# Reshaping a nanobody against a plasmid antidote protein

The target was the plasmid maintenance system antidote protein from Pseudomonadota.

Target sequence: MESFALNLKSRTKELGISQADVARRAGLSERRYSNYVTGRREPDLATLVRIAVVLQTTPDKLLSLGTDDPDSEPLAQQRIRAAISVLSAEDLERVAIMVEALADKRHTSPE

Starting nanobody: QVQLVESGGGLVQAGGSLRLSCAASGRTSGLIVIGWFRQAPGKEREIVGAILLQLDRTYYADSVRGRVTISRDYAQNTVYLQMNSLKPEDTAVYYCAATEIYVEPEEFKPEQVDYWGQGTQVTVSS

In silico complex, binder last:
């Protein structure tokens, strides 16, 4: 099974929505979407972007382009990403403020 | 569900400016496009502009292009419509609208709207 097909299934499960809902929101027939989920077909780039937006993620994550680093992403960062994916917009903003404050503190300490 | 509440409407002289707000609440994480429609007396509801939220891609109708700007406040889950150089022809009820369906902002139509606000009156005096 292709990693793209696996990522579609995994992300859909994380969001708690049905494959039929994903297809509908992405402007795809259930049959067309099923072909991507089973690995029988690959979407074009425009369709990939639509699916990524509906799944609240990015094309690179769906394509398993891995971490941005050969040394793989730190576990803590992976845990944060997973946790924030299910937060409300209000809670996401609170988290963003806290993260930005921590990053700003480190940035303002040049040496 | 999602609720949309508009504010910022009112009376303004021609050439003036107004900023409309659309505050979204509820299960807003699934929203893909938010837009503004307007309806003048005796006319059909027409798009003013829209934004595809995740990609920050905007569209503005020709009748308002160059005079309006859509922006966002992520902290308050609010979308703004800044309107400048207002004309009497801009007088209408302005509606915030949102959808969970992927649509390009320039193709956002009333039949694709999942959630409507109640509308806010904008009146531009000559």
């Amino acid at each position: 099974m292709e990693s793209f097909a696996l990522n579609l299934k995994s992300r859909t499960k994380e969001l708690g929505i049905s494959q039929a809902d994903v297809a509908r929101r992405a402007g795809l027939s259930e049959r067309r979407y099923s072909n991507y989920v089973t690995g029988r077909r690959e979407p074009d780039l425009a369709t990939l972007v639509r699916i990524a937006v509906v799944l609240q993620t990015t094309p690179d994550k769906l394509l398993s382009l891995g971490t941005d680093d050969p040394d793989s992403e730190p576990l803590a960062q992976q845990r944060i990403r997973a946790a924030i994916s299910v937060l409300s917009a209000e809670d996401l903003e609170r988290v963003a403020i806290m993260v930005e404050a921590l990053a700003d503190k480190r940035h303002t300490s040049p040496e | 569900q999602v609720q949309l509440v508009e504010s910022g409407g009112g009376l303004v002289q021609a050439g003036g400016s107004l900023r409309l707000s659309c505050a979204a609440s509820g299960r807003t994480s699934g929203l893909i496009v938010i837009g503004w429609f307007r309806q003048a007396p005796g006319k059909e509801r027409e798009i003013v502009g829209a934004i595809l939220l995740q990609l920050d891609r905007t569209y503005y109708a020709d009748s308002v292009r160059g005079r309006v700007t859509i922006s966002r406040d992520y902290a308050q889950n609010t979308v703004y419509l800044q309107m400048n150089s207002l004309k009497p022809e801009d007088t209408a009820v302005y509606y915030c609208a949102a959808t969970e369906i992927y649509v390009e902002p320039e193709e956002f139509k009333p039949e694709q709207v999942d959630y409507w606000g109640q509308g806010t009156q904008v009146t531009v005096s000559s």

All structures and effects on binding described here came from computational prediction, not laboratory measurement.

## The contacts around target Val53

The first variant put methionine in place of Ser29, phenylalanine in place of Ile32, leucine in place of Ile101 and threonine in place of Tyr102 (numbering is sequential along each chain, and replacements are always in the binder). In CDR1, Ser29 grazed target Gln56, and Ile32 rested on target Val53 and Val54. In CDR3, Ile101 brushed target Arg24 and Arg25, while Tyr102 lay against target Arg50 and Val53 and shared a backbone-to-backbone hydrogen bond with Arg25.

The thing to know is that this set greatly weakened the predicted interaction relative to the incumbent, the best design so far. No reliable pose emerged, perhaps because two hydrophobic contacts were reshaped at once.

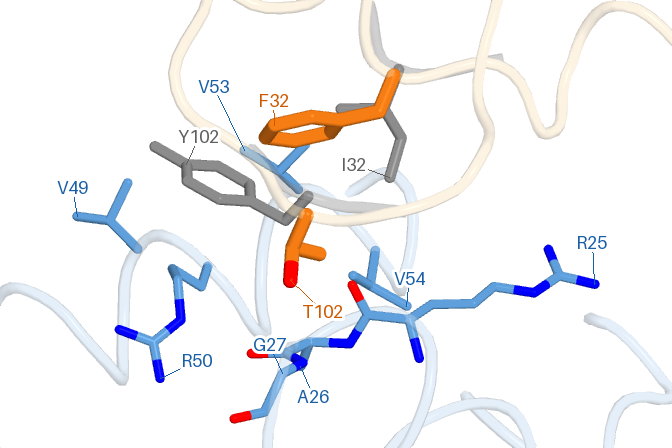
Threonine in place of Tyr102 and phenylalanine in place of Ile32, overlaid on the earlier pose by target Arg50, Val53 and Val54, with old side chains gray, new ones orange and target residues blue. Only one of the repeated predictions is pictured each time, with dashes for its possible hydrogen bonds; only those that persist from model to model count as bonds in the text.

Next came leucine in place of both Ile32 and Ile101, serine in place of Glu100 and histidine in place of Tyr102. Glu100 had only skimmed target Arg25. If tested, this variant would be expected to fall far behind the incumbent. Its placement was uncertain; histidine, smaller and more polar than tyrosine, may have covered target Val53 poorly.

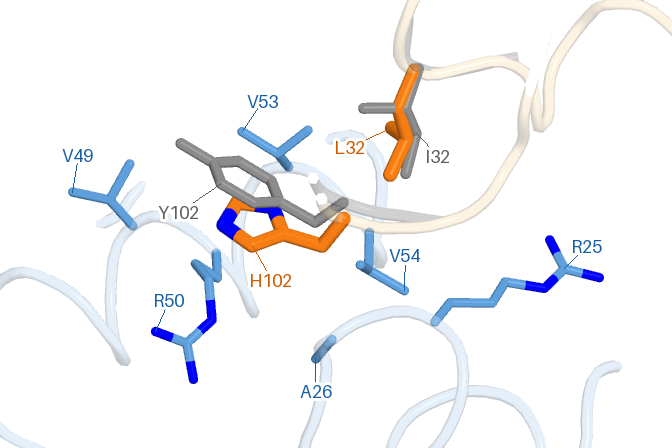
Histidine in place of Tyr102 and leucine in place of Ile32, overlaid near target Arg50, Val53 and Val54.

Another variant had leucine in place of Gln54, methionine in place of Leu55, tyrosine in place of Glu100 and tryptophan in place of Tyr102. In CDR2, Gln54 had leaned on target Val53 and hydrogen-bonded to the backbone of target Thr57, while Leu55 grazed target Val49. Against the target, the variant performed far worse than the incumbent in the model, with no dependable pose. Leucine's side chain cannot hydrogen-bond, which may have contributed.

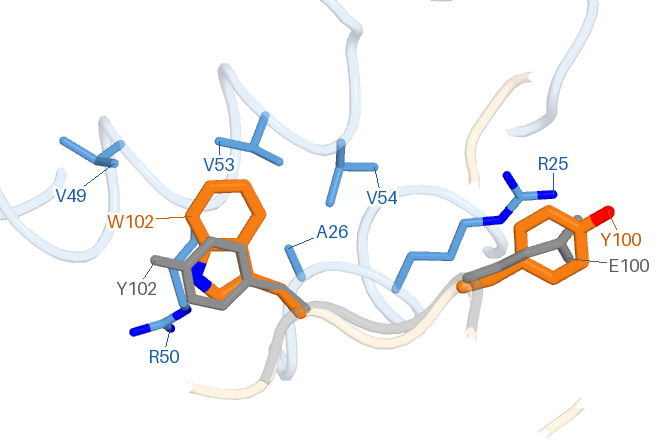
Tryptophan in place of Tyr102 and tyrosine in place of Glu100, overlaid near target Arg25, Arg50 and Val53.

## The flanking contacts of CDR1 and CDR2

Tyrosine in place of Gly30 came with phenylalanine in place of Leu52, isoleucine in place of Leu55 and leucine in place of Glu100. Gly30 had just reached target Gln56, and Leu52 had no steady contact. The predicted outcome was a loss of affinity.

Tyr30 settled against target Leu15 and Gln56, hydrogen-bonding to the Leu15 backbone. Leu100 met target Arg25, binder Asp114 formed a salt bridge with target Arg24, and Phe52 and Ile55 made no lasting contact. However, the pose shifted, pulling Ile32 off the target's valines and breaking Gln54's hydrogen bond. Those losses probably outweighed the gains.

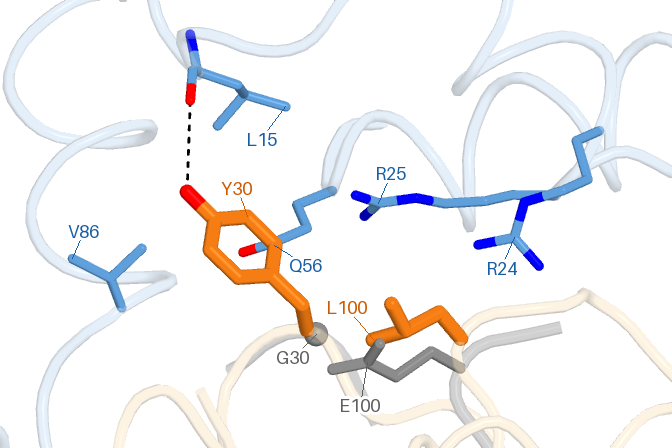
Tyrosine in place of Gly30 and leucine in place of Glu100, with target Leu15, Arg25 and Gln56.

Methionine in place of Gln54 and phenylalanine in place of Leu55 altered the pair beside target Val49, Val53 and Thr57. It seemed from the model that this variant bound far less strongly than the incumbent. No convincing pose was found. Either losing the glutamine amide or adding a ring could have been responsible.

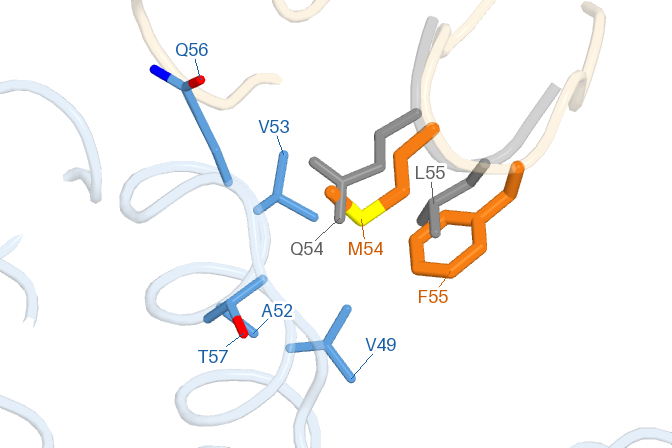
Methionine in place of Gln54 and phenylalanine in place of Leu55, with target Val49, Val53 and Thr57.

The following variant used arginine in place of Gly30, tyrosine in place of Leu55, threonine in place of Ile101 and leucine in place of Tyr102, changing three light contacts and the ring on target Arg50. In terms of predicted binding, it was far inferior to the incumbent. The pose was unresolved, possibly because leucine lacks a flat face to lay against arginine.

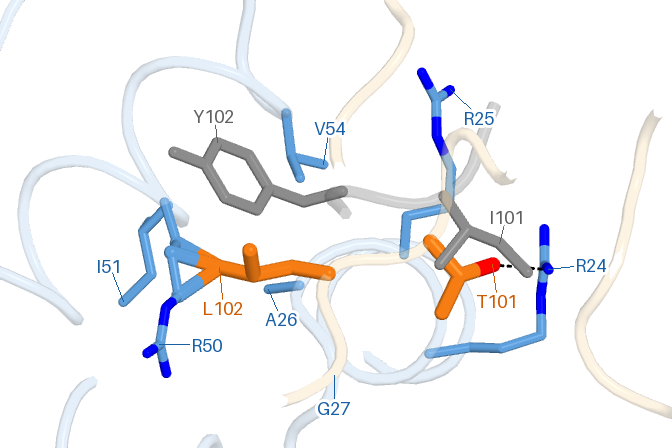
Leucine in place of Tyr102 and threonine in place of Ile101, with target Arg24, Arg25 and Arg50.

Arginine in place of Gly30 was also paired with proline in place of Ile101, at the light contacts with target Gln56, Arg24 and Arg25. The point here is that the predicted interaction stayed about as strong, so the incumbent remained.

In a shifted pose, Arg30 formed a salt bridge with target Asp21. Both new residues pressed on target Arg25, which also gained backbone-mediated hydrogen bonds with Arg30 and Glu100, while Gln54 reached target Gln56. Repulsion between Arg30 and the target's nearby Arg24 and Arg25 may have cancelled these gains.

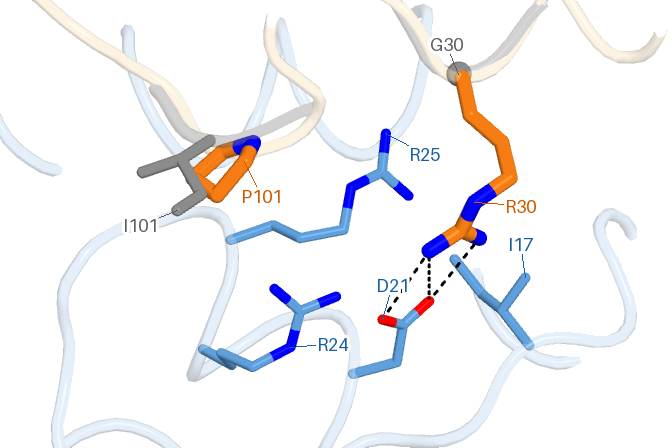
Arginine in place of Gly30 and proline in place of Ile101 near target Asp21, Arg24 and Arg25, with the old binder overlaid on the new pose.

## The target's valine pair and its neighbors

One variant combined leucine in place of Thr28, tryptophan in place of Ile32, histidine in place of Leu52 and lysine in place of Gln54. Thr28 had brushed target Ala89, while Ile32 and Gln54 both touched target Val53. In a test, it would be expected to trail the incumbent badly. No trustworthy pose emerged; tryptophan may have crowded the valines, and lysine added positive charge facing an arginine-rich surface.

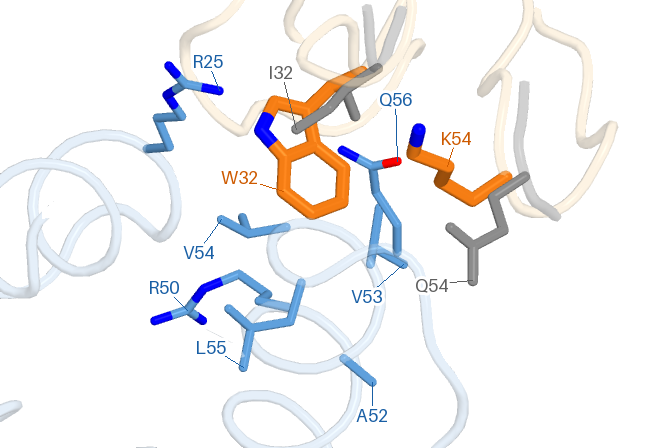
Lysine in place of Gln54 and tryptophan in place of Ile32, overlaid near target Arg50, Val53 and Val54.

Valine in place of Ile32 and threonine in place of Leu55 shortened the side chains facing target Val53, Val54 and Val49. Against the target, this variant did far worse than the incumbent in the prediction and could not be placed reliably. Even modest trimming may have left too little hydrophobic contact.

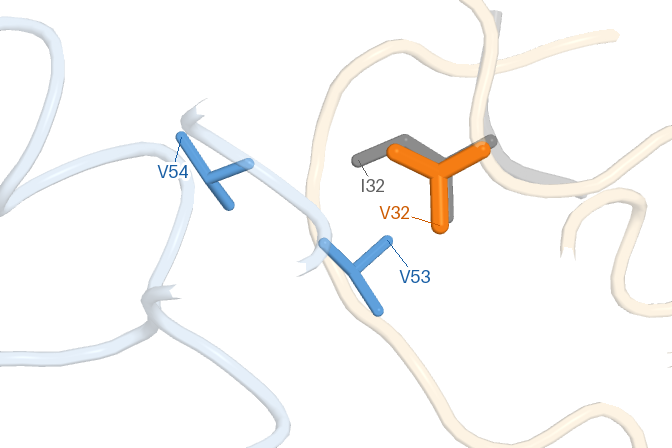
Valine in place of Ile32, with target Val53 and Val54.

Threonine in place of Leu55 returned alongside histidine in place of Ser29, alanine in place of Gly30 and proline in place of Ile32. The three CDR1 residues had spanned target Gln56 and the valine pair. The predicted outcome was a large loss of affinity. With no settled pose the cause was unclear, though proline could have distorted the backbone.

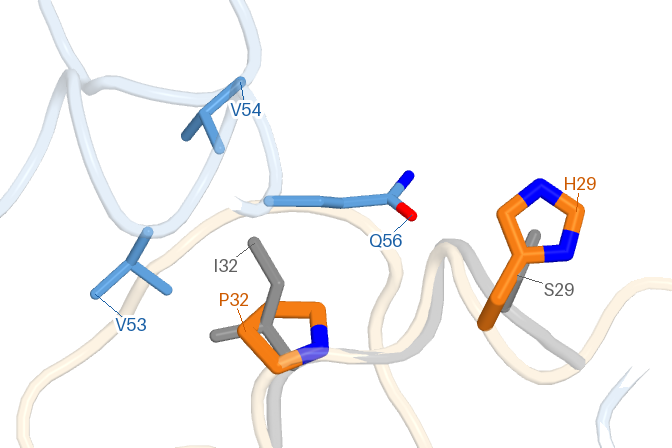
Proline in place of Ile32 and histidine in place of Ser29, overlaid near target Val53, Val54 and Gln56.

Then came tyrosine in place of Ser29, arginine in place of Leu52, isoleucine in place of Leu55 and valine in place of Tyr102. Of these, only Tyr102 had made substantial contact. The variant appeared, by prediction, to bind much less strongly than the incumbent. It lacked a credible pose, perhaps because valine could not span target Arg50 and Val53.

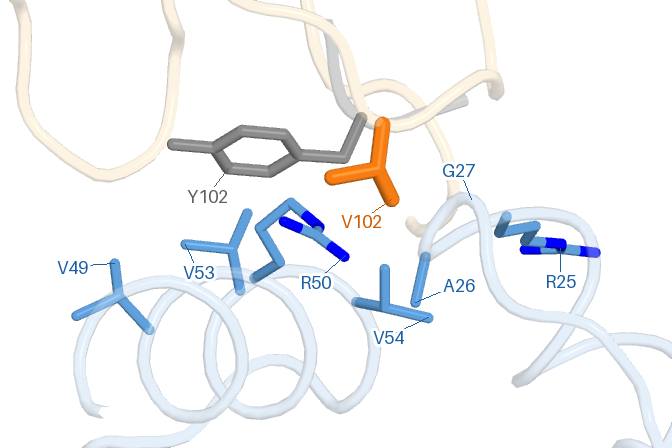
Valine in place of Tyr102, overlaid near target Arg25, Arg50 and Val53.

## Around target Arg24 and Arg25

Phenylalanine in place of Gly30 was combined with glutamate in place of Asp114. The glycine had grazed target Gln56, and the aspartate, in CDR3, had no steady partner. In terms of modelled binding, the pair made the binder superior, and it became the incumbent.

The pose shifted, with Phe30 nestling against target Leu15, Ile17 and Arg25, and Glu114 forming a salt bridge with target Arg24. Ser29 gained a backbone hydrogen bond to target Gln56. The ring probably covered an unused hydrophobic patch while the longer acid reached a positive charge, although neither replacement was tried alone. Unlike the Tyr30 variant, this one kept Ile32 on the valines.

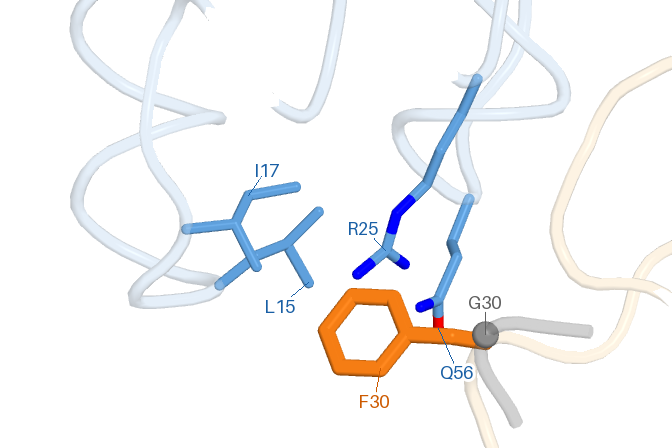
Phenylalanine in place of Gly30, with target Leu15, Ile17, Arg25 and Gln56.

On that background, arginine in place of Lys109 and histidine in place of Gln112 changed two CDR3 residues with no steady target contact. What matters is that the predicted interaction was essentially unchanged, and the incumbent stayed. Neither new side chain engaged the target, which probably explained the tie.

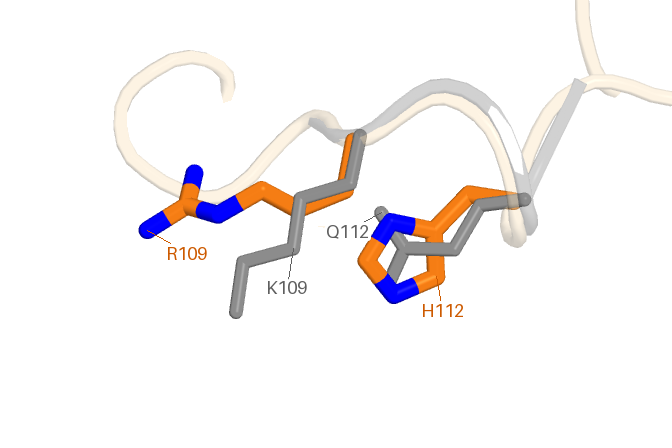
Arginine in place of Lys109 and histidine in place of Gln112, with no target residue close enough to draw.

Tyrosine in place of Leu55 came with tryptophan in place of Glu100. Leu55 now skimmed target Val53, while Glu100 lay along target Arg25 and formed a salt bridge with it. If tested, the variant would be expected to land far behind the incumbent.

Tyr55 rested on Val53 and Trp100 on Arg25, but the pose moved and Phe30 left Arg25 for target Gln56. Glu114 picked up a salt bridge with Arg25, which apparently did not compensate for losing Glu100's charge and displacing the ring.

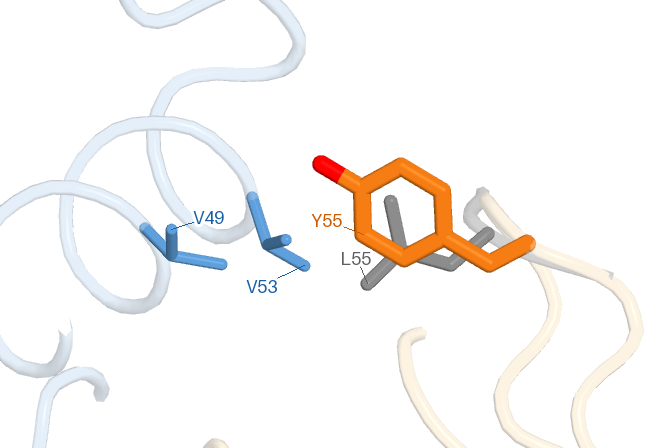
Tyrosine in place of Leu55, with target Val49 and Val53.

Alanine in place of Glu100 and glutamate in place of Tyr102 removed the acid on target Arg25 and the ring on target Arg50 and Val53. Against the target, this variant fared far worse than the incumbent in the model, without a reliable pose. An acid near Arg50 might look attractive, but it probably could not replace the ring's hydrophobic surface.

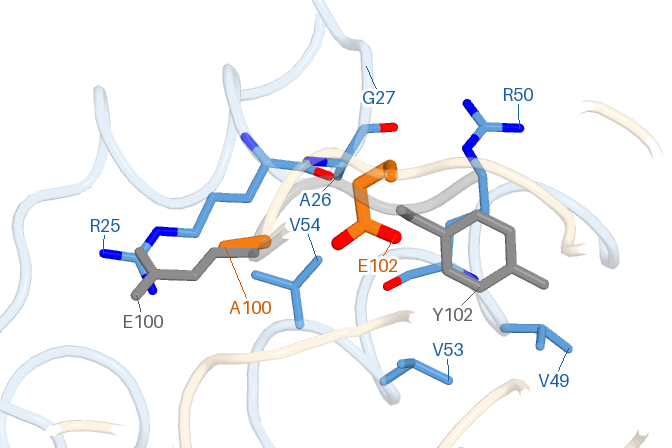
Glutamate in place of Tyr102 and alanine in place of Glu100, overlaid near target Arg25, Arg50 and Val53.

Another variant carried aspartate in place of Arg27, leucine in place of Ile32, phenylalanine in place of Tyr102 and glutamine in place of Glu114. Arg27 had no steady contact, Ile32 and Tyr102 flanked target Val53, and Glu114 paired with target Arg24. The predicted outcome was a steep loss of affinity.

Leu32 and Phe102 preserved their predecessors' contacts in a shifted pose, Gln54 reached target Gln56, and Asp27 found no partner. Neutral Gln114 lost the salt bridge, the most visible explanation, though the other replacements may have contributed.

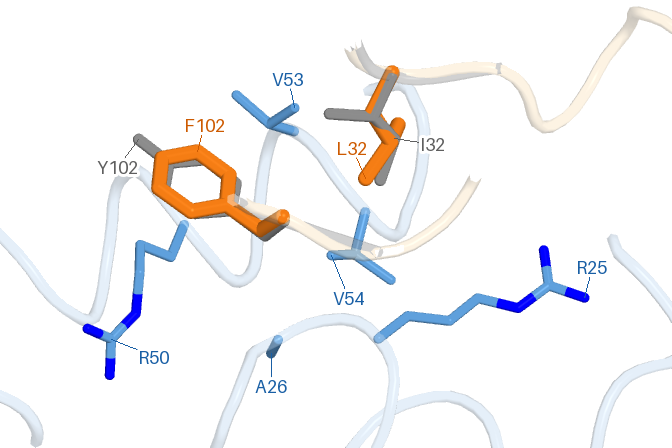
Phenylalanine in place of Tyr102 and leucine in place of Ile32 near target Arg50, Val53 and Val54, with the old binder overlaid on the new pose.

## The margins of CDR2 and CDR3

Asparagine in place of Asp56 and isoleucine in place of Thr58, both in CDR2, were joined by aspartate in place of Glu107 and histidine in place of Gln112. None of the old residues steadily touched the target. It seemed from the model that this variant bound more strongly than the incumbent, which it replaced. The new residues made no steady contacts either, so the contacts did not explain the gain.

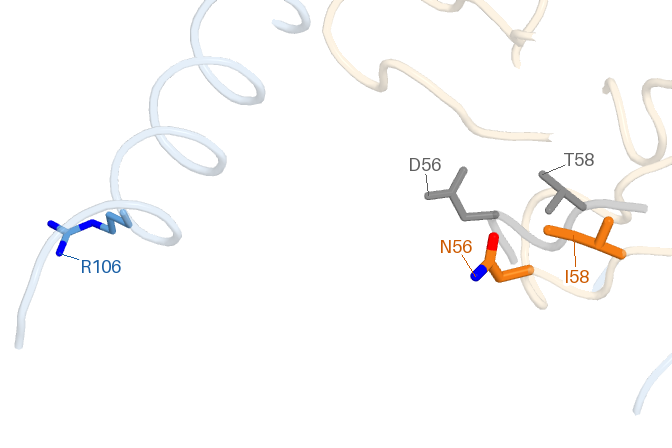
Asparagine in place of Asp56 and isoleucine in place of Thr58, with target Arg106.

## What the predictions favored

That variant was the best overall, carrying Phe30, Asn56, Ile58, Asp107, His112 and Glu114. Its predicted binding was far better than the starting nanobody's, with moderate confidence in the interface.

Final sequence: QVQLVESGGGLVQAGGSLRLSCAASGRTSFLIVIGWFRQAPGKEREIVGAILLQLNRIYYADSVRGRVTISRDYAQNTVYLQMNSLKPEDTAVYYCAATEIYVEPEDFKPEHVEYWGQGTQVTVSS

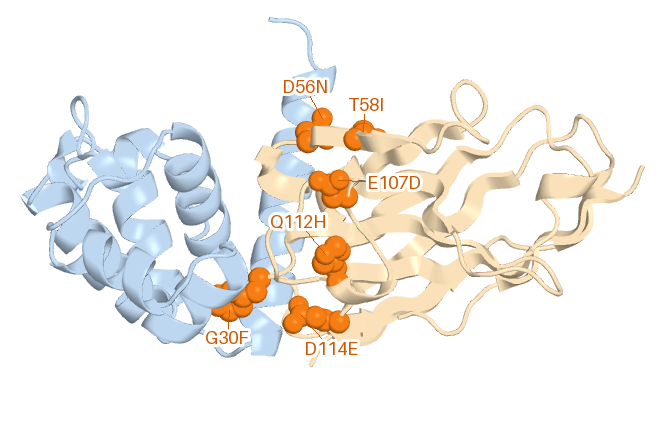
The whole final complex, with the target pale blue, the binder pale orange and side chains that differ from the start as orange spheres.

The predictions favored a hydrophobic center around target Val53: binder Ile32 on the valine pair, an aromatic Tyr102 reaching target Arg50, Leu55 alongside, and Gln54 hydrogen-bonding to the backbone of target Thr57. Every variant that altered these positions lost predicted affinity, though each carried more than one replacement.

Beside that center, the model favored a nonpolar ring at binder position 30 for target Leu15 and Ile17, and glutamates at 100 and 114 for target Arg25 and Arg24. It argued against removing those acids, against shrinking or greatly enlarging the central side chains, and against new contacts that pull Ile32 off the valines.